# Reading mutations in an antibody Fv against a DUF6388 protein

The target is a DUF6388 family protein from Yersiniaceae: MKTRQEYFAAARQQFTDNNPHLVRSIEHDATLHAHHIGMSVNDFCQEKVTEAFVKNLRTMGNDTVVTVLNMMEPNSEFRRAALIQYYEEMANSIGISLSDYLIENNISL

The starting Fv, numbered sequentially along each chain: VH: QVQLQESGAGLVKPSETLSLTCGVAGGRKRLYVGSWIRQPPGKGLEWIGEINYRGSTNYNPSLKSRVTISVDTSKSQFSLKLSSVTAADTAVYYCARLELQEDPSFFGWYWGQGTLVTVSS VL: DIQMTQSPSILSASVGDRVTITCRASQSINLWLAWYQQKPGKAPTLVIYDVFMLASGVPSRFSGTESGTEFTLTISSLQPDDFATYYCQQNYKRPLTFGQGTKLEIK

Co-folded model of the target and the binder:
């Protein structure tokens, strides 16, 4: 089972693999503009690709993390475990129990 | 879109109670937590405690015997009382609020501008 | 309590530099790590939450990574607006705790 960071990195790589024209356009822009704002070409590219990736994820579902886990973890047991960990993190951030978070948001595991 | 504003006395005498209120404009009604953080002049940040939308509190154990945080949802406010203050309690006091957004993987995280409270005779 | 230890305390850098700030947790915090930026006389602002998630309005030159209990904030190409003090914070267990801060100064 991957970490959440690893799931995001894999999903971003898949996005770049599936969108070669966008990546090429970003690379072209980077060669023209990166040094004007004090960035390396690679850093400019990474920033713009990540922005496009996140924007794309937000069109695919109501919870970006859930979307990435559903896309990138085919093993249902590992996916369920990762979702539980994520929901525990959300519940903890606002000081409620996992069960209360699930109930209030109508989430079935 | 959410704005926080601290209010209360800026000067408190030793052994008395520090009392601050955080007014919240534009906040969500569920899935949020309000917190108090302080920063002594020139020093780092210290979490004092929190109260969530359900009224549940958590306090820093180092301050727990002296801290009360409460919420008034009808006024969109939450407050801090810190009893038995000393010069060590002189700090800028911030209220802050974390909200889960419609996409809960994105946080609304808001801070007030801070208010200096000086503990001095 | 979970101690958060930042390094370095002060970091001098120039516009365009790649900079890295490190934060170590005294125990596992399950990726519940945030980074804040604070400018003099201002409140802290959230930069990153959950180790790598950018807060709203934060440019993608900011990134976070982890290895075990060690967390990093990286600014890929430093801009003038980025000179500030940075704090890490864990929100895994109460009490929530901050690192001591890293002051990022112009060289």

All structures and binding outcomes here are computed predictions, not measurements.

## Light-chain F52→D and N91→D

Problem: Say we engineer light-chain F52→D and N91→D into the starting design, our template. Gain, loss, or no real change in binding?

Solution: A large predicted loss. In the template, F52 rests against target Q5 and F8, and the backbone of N91 hydrogen-bonds to target N92. The mutant cannot be placed reliably. Aspartate probably suits F8 less than a ring does, but either mutation could be responsible.

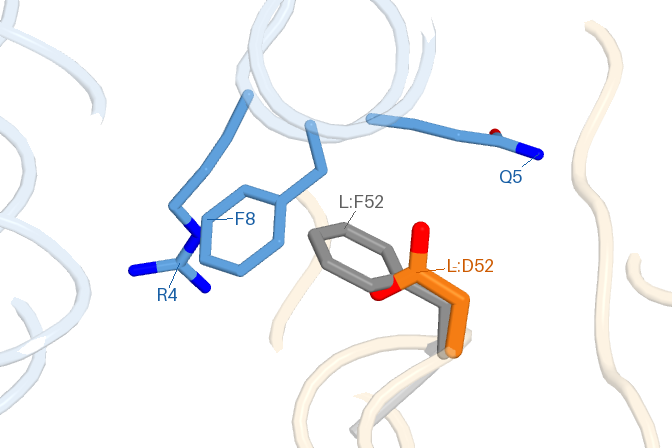
Light-chain F52→D on the template's pose, with the old side chain gray, the new one orange, and target R4, Q5 and F8 blue. The close-ups each come from a single predicted structure, whose polar contacts are dashed; a bond that most other predictions lack is treated as absent in the text.

## Heavy-chain R54→T and light-chain N91→D

Problem: Does pairing heavy-chain R54→T with light-chain N91→D help or hurt?

Solution: It hurts predicted binding badly, leaving the pose uncertain. Threonine cannot reproduce the salt bridge from R54 to target D100, though N91→D again clouds the cause.

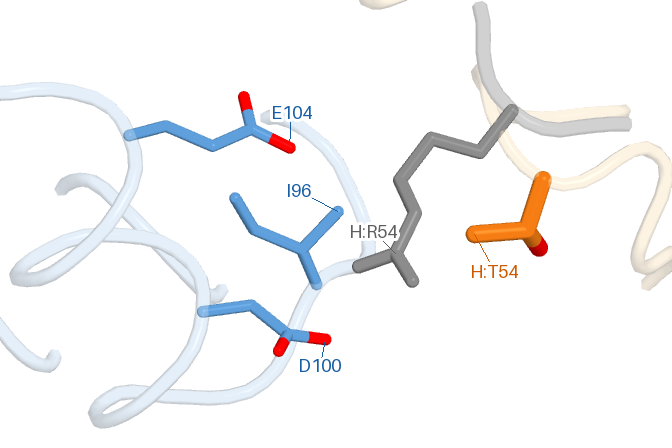
Heavy-chain R54→T on the template's pose, with target I96, D100 and E104.

## Light-chain W32→G

Problem: True or false: with light-chain W32→G, the design no longer binds as well as the template.

Solution: True, it is predicted to bind far less well. W32 lies against target E88, E89 and N92 and hydrogen-bonds to E89. Glycine has no side chain to do either job, which may be why no dependable pose emerges.

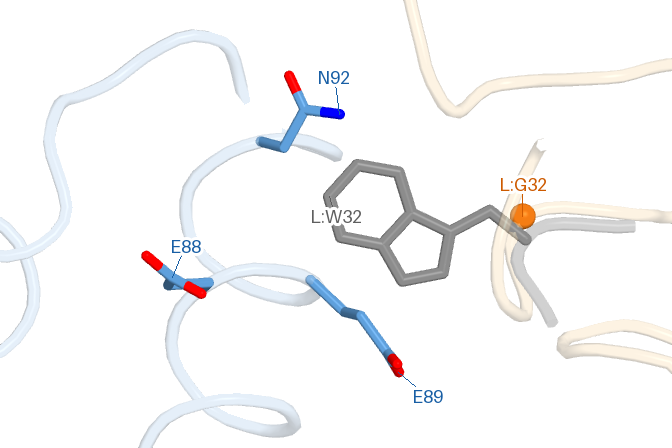
Light-chain W32→G, with target E88, E89 and N92.

## Heavy-chain L100→F and light-chain D50→S

Problem: Report the expected binding outcome of heavy-chain L100→F with light-chain D50→S.

Solution: Likely much impaired relative to the template, with no trustworthy pose. L100 sits against hydrophobic target M90 and I94, where phenylalanine may be too bulky. Serine removes D50's like-charge pairing with target E89, but also its salt bridge to target R4.

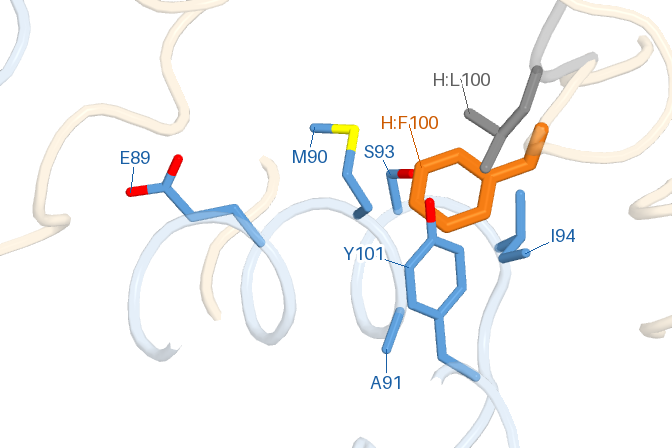
Heavy-chain L100→F on the template's pose, with target M90, I94 and Y101.

## Heavy-chain V33→Y and light-chain W32→K

Problem: Suppose someone swaps in heavy-chain V33→Y and light-chain W32→K. Is that an upgrade?

Solution: No, a steep predicted downgrade, and the pose is unresolved. Tyrosine may crowd target I94, which V33 touches. Lysine could pair with target E89 but lacks tryptophan's broad face.

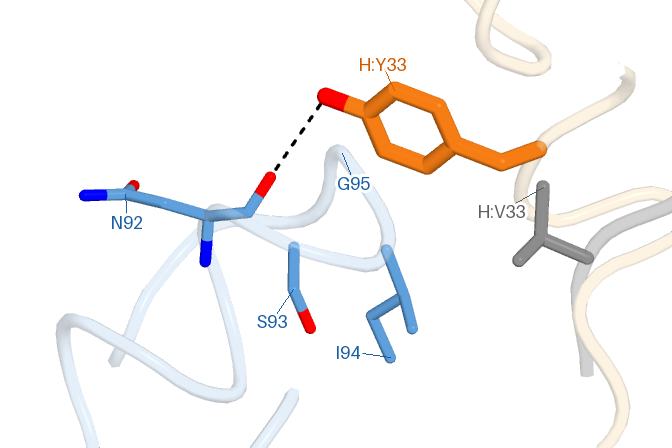
Heavy-chain V33→Y, with target N92 through G95.

## Heavy-chain S105→A

Problem: How should heavy-chain S105→A rank against the template?

Solution: Above it in predicted binding, so it becomes the template. In CDR-H3, S105 touches target V65 and its backbone hydrogen-bonds to target Y86, whereas alanine only grazes target D63. The benefit may arise elsewhere: light-chain N30 and E66 gain hydrogen bonds to the target's R4 backbone and Q5, respectively, although heavy-chain L100 leaves target M90.

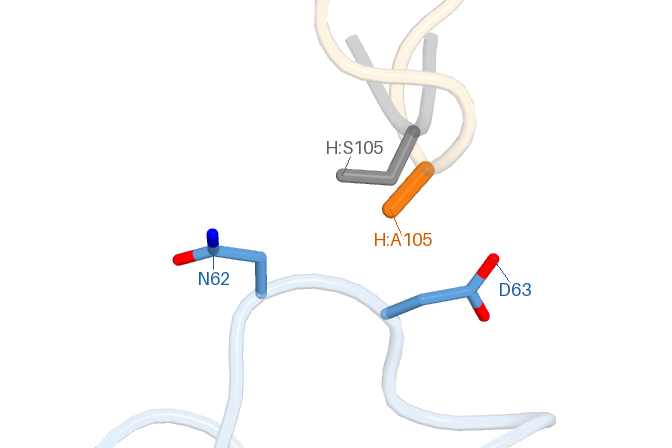
Heavy-chain S105→A, the old binder overlaid on the new pose, with target N62 and D63.

## Light-chain D50→E and F52→K

Problem: Say we introduce light-chain D50→E and F52→K. Gain, loss, or no real change?

Solution: A large computed loss, with a shifted pose. Glutamate keeps the salt bridge to target R4 but presses against negatively charged target E89. F52 now packs against target F8, T50 and V54, while lysine merely brushes target Q5. Repulsion and lost packing may both contribute.

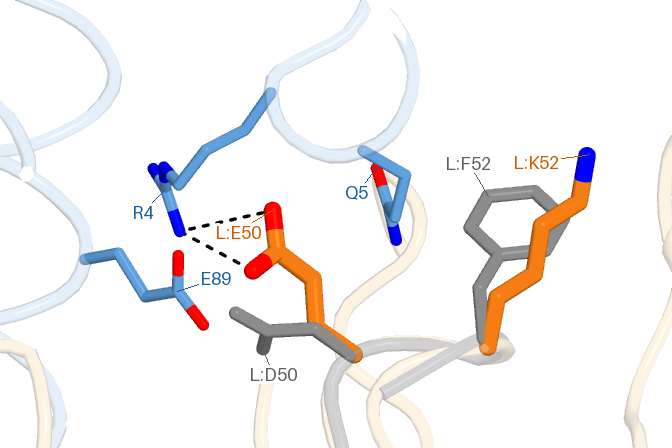
Light-chain D50→E and F52→K, the old binder overlaid on the new pose, with target R4, Q5 and E89.

## Light-chain N30→Y and L31→H

Problem: Do light-chain N30→Y and L31→H help or hurt?

Solution: They hurt modelled binding severely. N30 hydrogen-bonds to target E89 and the backbone of target R4 and Q5; tyrosine holds no lasting contact. Histidine trades L31's packing against target R4, Q5 and F8 for a hydrogen bond to E89. The pose moves, suggesting that this CDR-L1 pair helps anchor it.

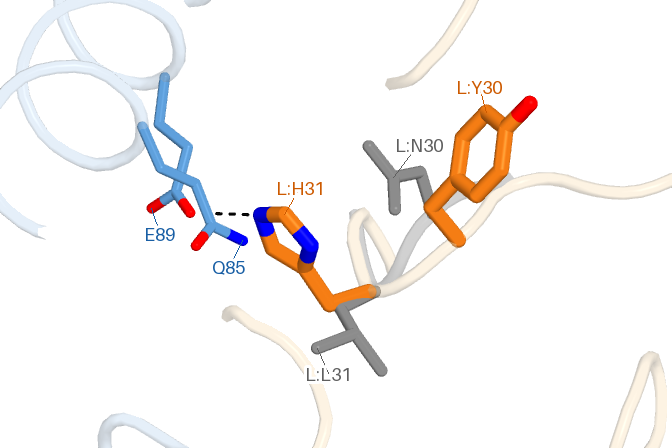
Light-chain N30→Y and L31→H, the old binder overlaid on the new pose, with target Q85 and E89.

## Heavy-chain Y53→N and R54→D

Problem: True or false: heavy-chain Y53→N with R54→D weakens binding.

Solution: True, predicted binding is far weaker, with no reliable pose. Y53 lies against target I96 and hydrogen-bonds to target E104, while R54 forms salt bridges with target D100 and E104. Asparagine offers less surface, and aspartate probably repels this acidic patch.

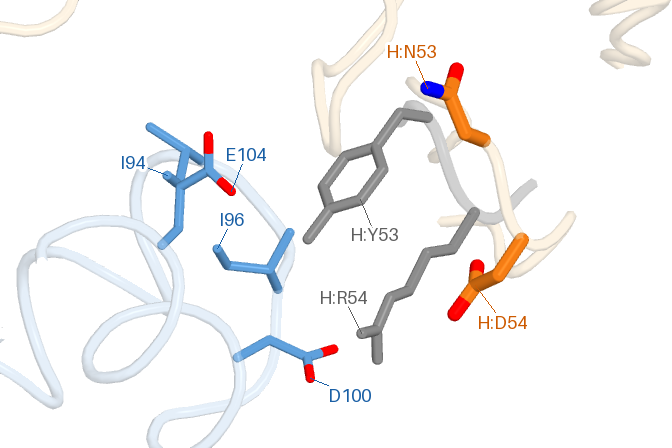
Heavy-chain Y53→N and R54→D, with target I94, I96, D100 and E104.

## Heavy-chain N58→R and light-chain K93→D

Problem: Report the expected outcome of heavy-chain N58→R with light-chain K93→D.

Solution: Likely improved, and both enter the template. Neither original residue holds the target steadily. The longer arginine hydrogen-bonds to target N92, including its backbone, while aspartate only skims N92. Nearby, light-chain R94 gains packing against target S93, though light-chain D50 loses its salt bridge. Neither mutation is tested alone, so credit stays with the pair.

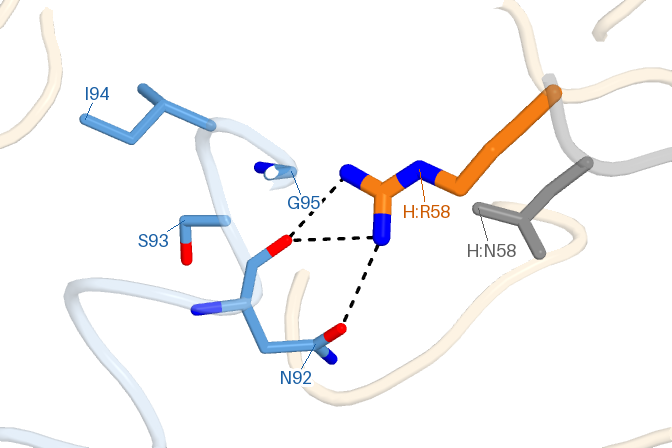
Heavy-chain N58→R, with target N92 through G95.

## Light-chain A55→H

Problem: Suppose we swap in light-chain A55→H. Is that an upgrade?

Solution: No, the prediction is more of a wash. Neither residue at this CDR-L2 position keeps hold of the target, and the template stays.

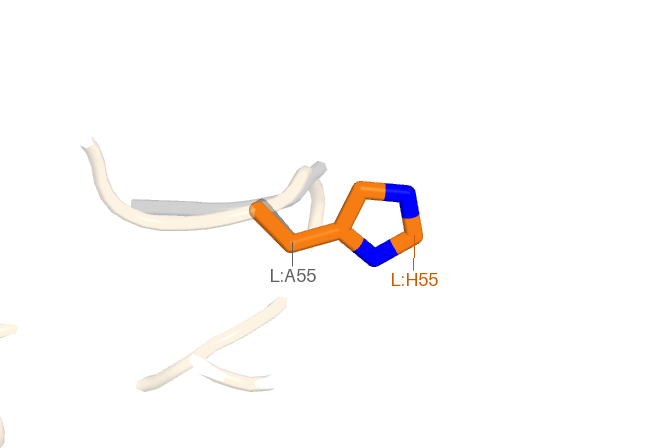
Light-chain A55→H, with no target residue close enough to draw.

## Heavy-chain V33→L and P104→I

Problem: Where should heavy-chain V33→L with P104→I rank?

Solution: Level in predicted binding, so the template stands. Leucine preserves valine's hydrophobic contact with target I94, though heavy-chain L31 loses its own. Proline and isoleucine both just graze target N62, so little seems at stake there.

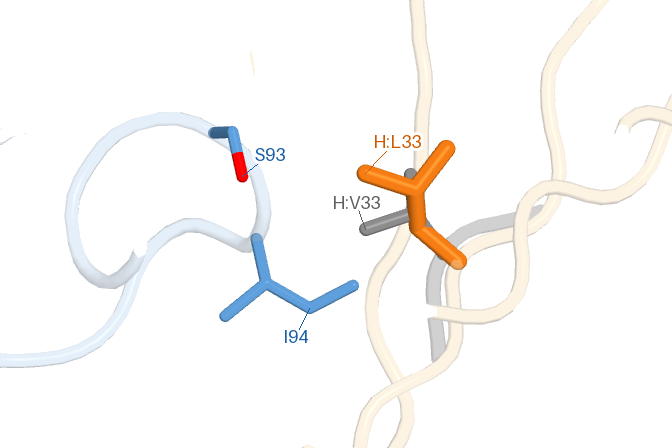
Heavy-chain V33→L, with target S93 and I94.

## Heavy-chain L98→F and light-chain L54→I

Problem: Say we make heavy-chain L98→F and light-chain L54→I. Gain, loss, or no real change?

Solution: No real change is predicted, and neither is kept. Both leucines scarcely reach the target. Phenylalanine settles against target S93 and I94, and isoleucine's backbone hydrogen-bonds to target R58. The contacts do not explain why this brings no benefit.

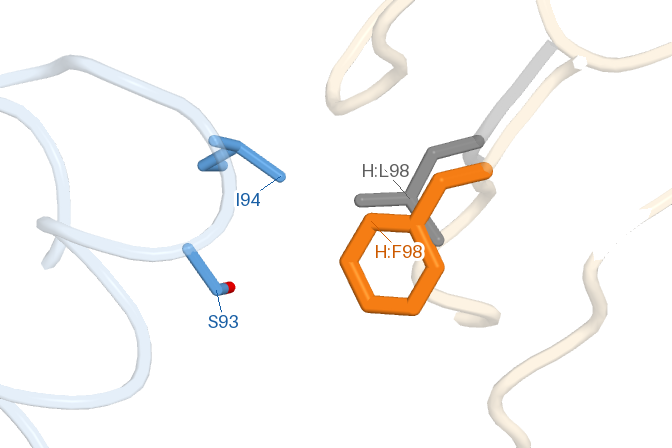
Heavy-chain L98→F, with target S93 and I94.

## Heavy-chain Q101→E and D103→V

Problem: Do heavy-chain Q101→E and D103→V help or hurt?

Solution: Neither, by prediction, so the template remains. Position 101 has no stable contact either way, and valine loosens D103's apparently dispensable packing against target N62.

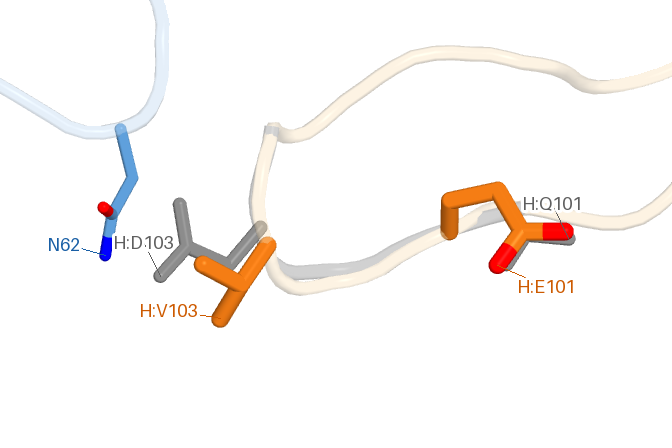
Heavy-chain Q101→E and D103→V, with target N62.

## Light-chain M53→F and A55→H

Problem: True or false: with light-chain M53→F and A55→H, the design binds less well than the template.

Solution: False; it is predicted to bind better, and both are carried forward. Phenylalanine meets target V54, R58 and T64 as methionine does, but its rigid ring may fit more snugly. Histidine remains unengaged and is neutral alone, which points to M53→F.

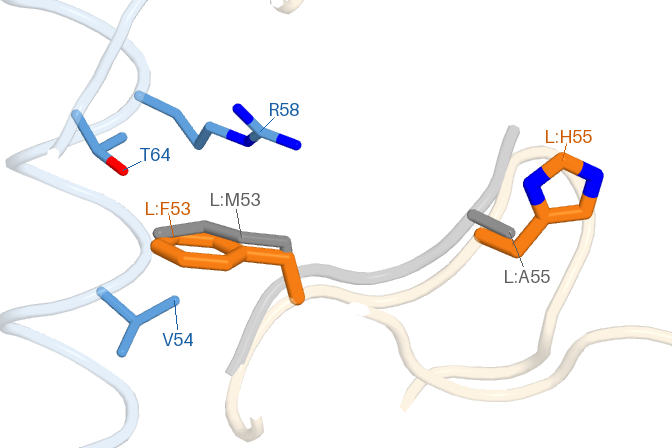
Light-chain M53→F and A55→H, with target V54, R58 and T64.

## Heavy-chain L31→T and light-chain N30→Y

Problem: Report the expected outcome of heavy-chain L31→T with light-chain N30→Y.

Solution: Likely greatly impaired, with no convincing pose. Threonine offers less hydrophobic surface where L31 meets target I94 and E104. Tyrosine may not fit where N30 touches target R4 and hydrogen-bonds to target E89. Both designs containing N30→Y fare poorly, but neither isolates it.

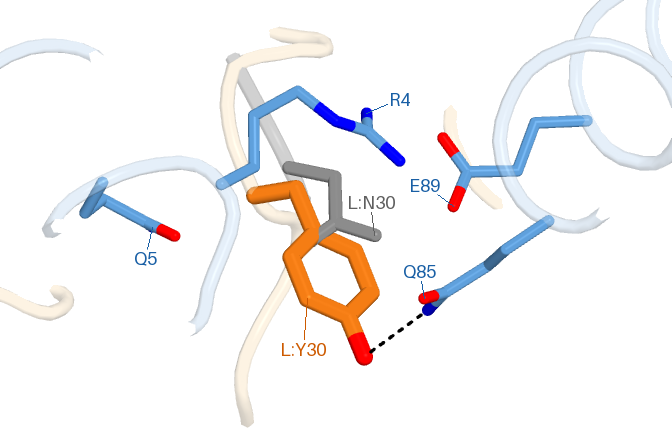
Light-chain N30→Y, with target R4, Q5, Q85 and E89.

## What this target wants

The best design carries heavy-chain S105→A and N58→R with light-chain K93→D, M53→F and A55→H, and its predicted binding is far better than the start's: VH: QVQLQESGAGLVKPSETLSLTCGVAGGRKRLYVGSWIRQPPGKGLEWIGEINYRGSTRYNPSLKSRVTISVDTSKSQFSLKLSSVTAADTAVYYCARLELQEDPAFFGWYWGQGTLVTVSS VL: DIQMTQSPSILSASVGDRVTITCRASQSINLWLAWYQQKPGKAPTLVIYDVFFLHSGVPSRFSGTESGTEFTLTISSLQPDDFATYYCQQNYDRPLTFGQGTKLEIK

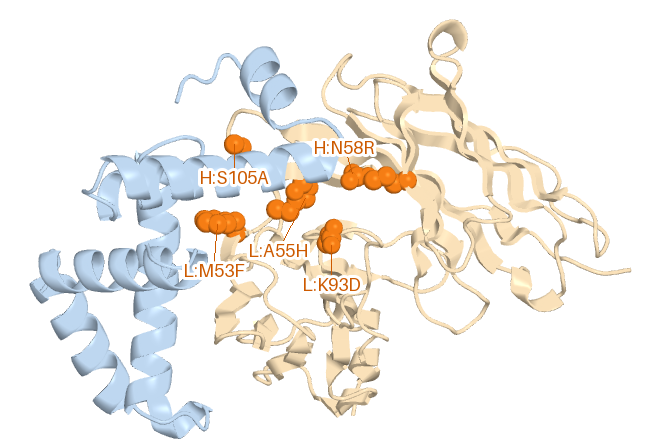
The final complex, target pale blue and binder pale orange, with mutated side chains as orange spheres.

On the heavy chain, the predictions favor aliphatic residues at 31 and 33 against target I94, aromatic Y53 beside target I96, and positive R54 facing target D100 and E104. They prefer alanine to serine at 105, and favor arginine at 58 reaching target N92, together with light-chain D93.

On the light chain, they favor W32 and compact, polar N30 at target E89, hydrophobic L31 against target F8, and aromatic rings at 52 and 53 around target V54. They argue against removing light-chain W32's ring and, less certainly because the mutations come paired, against charge at light-chain 52, aspartate at light-chain 91 or heavy-chain 54, and tyrosine at light-chain 30.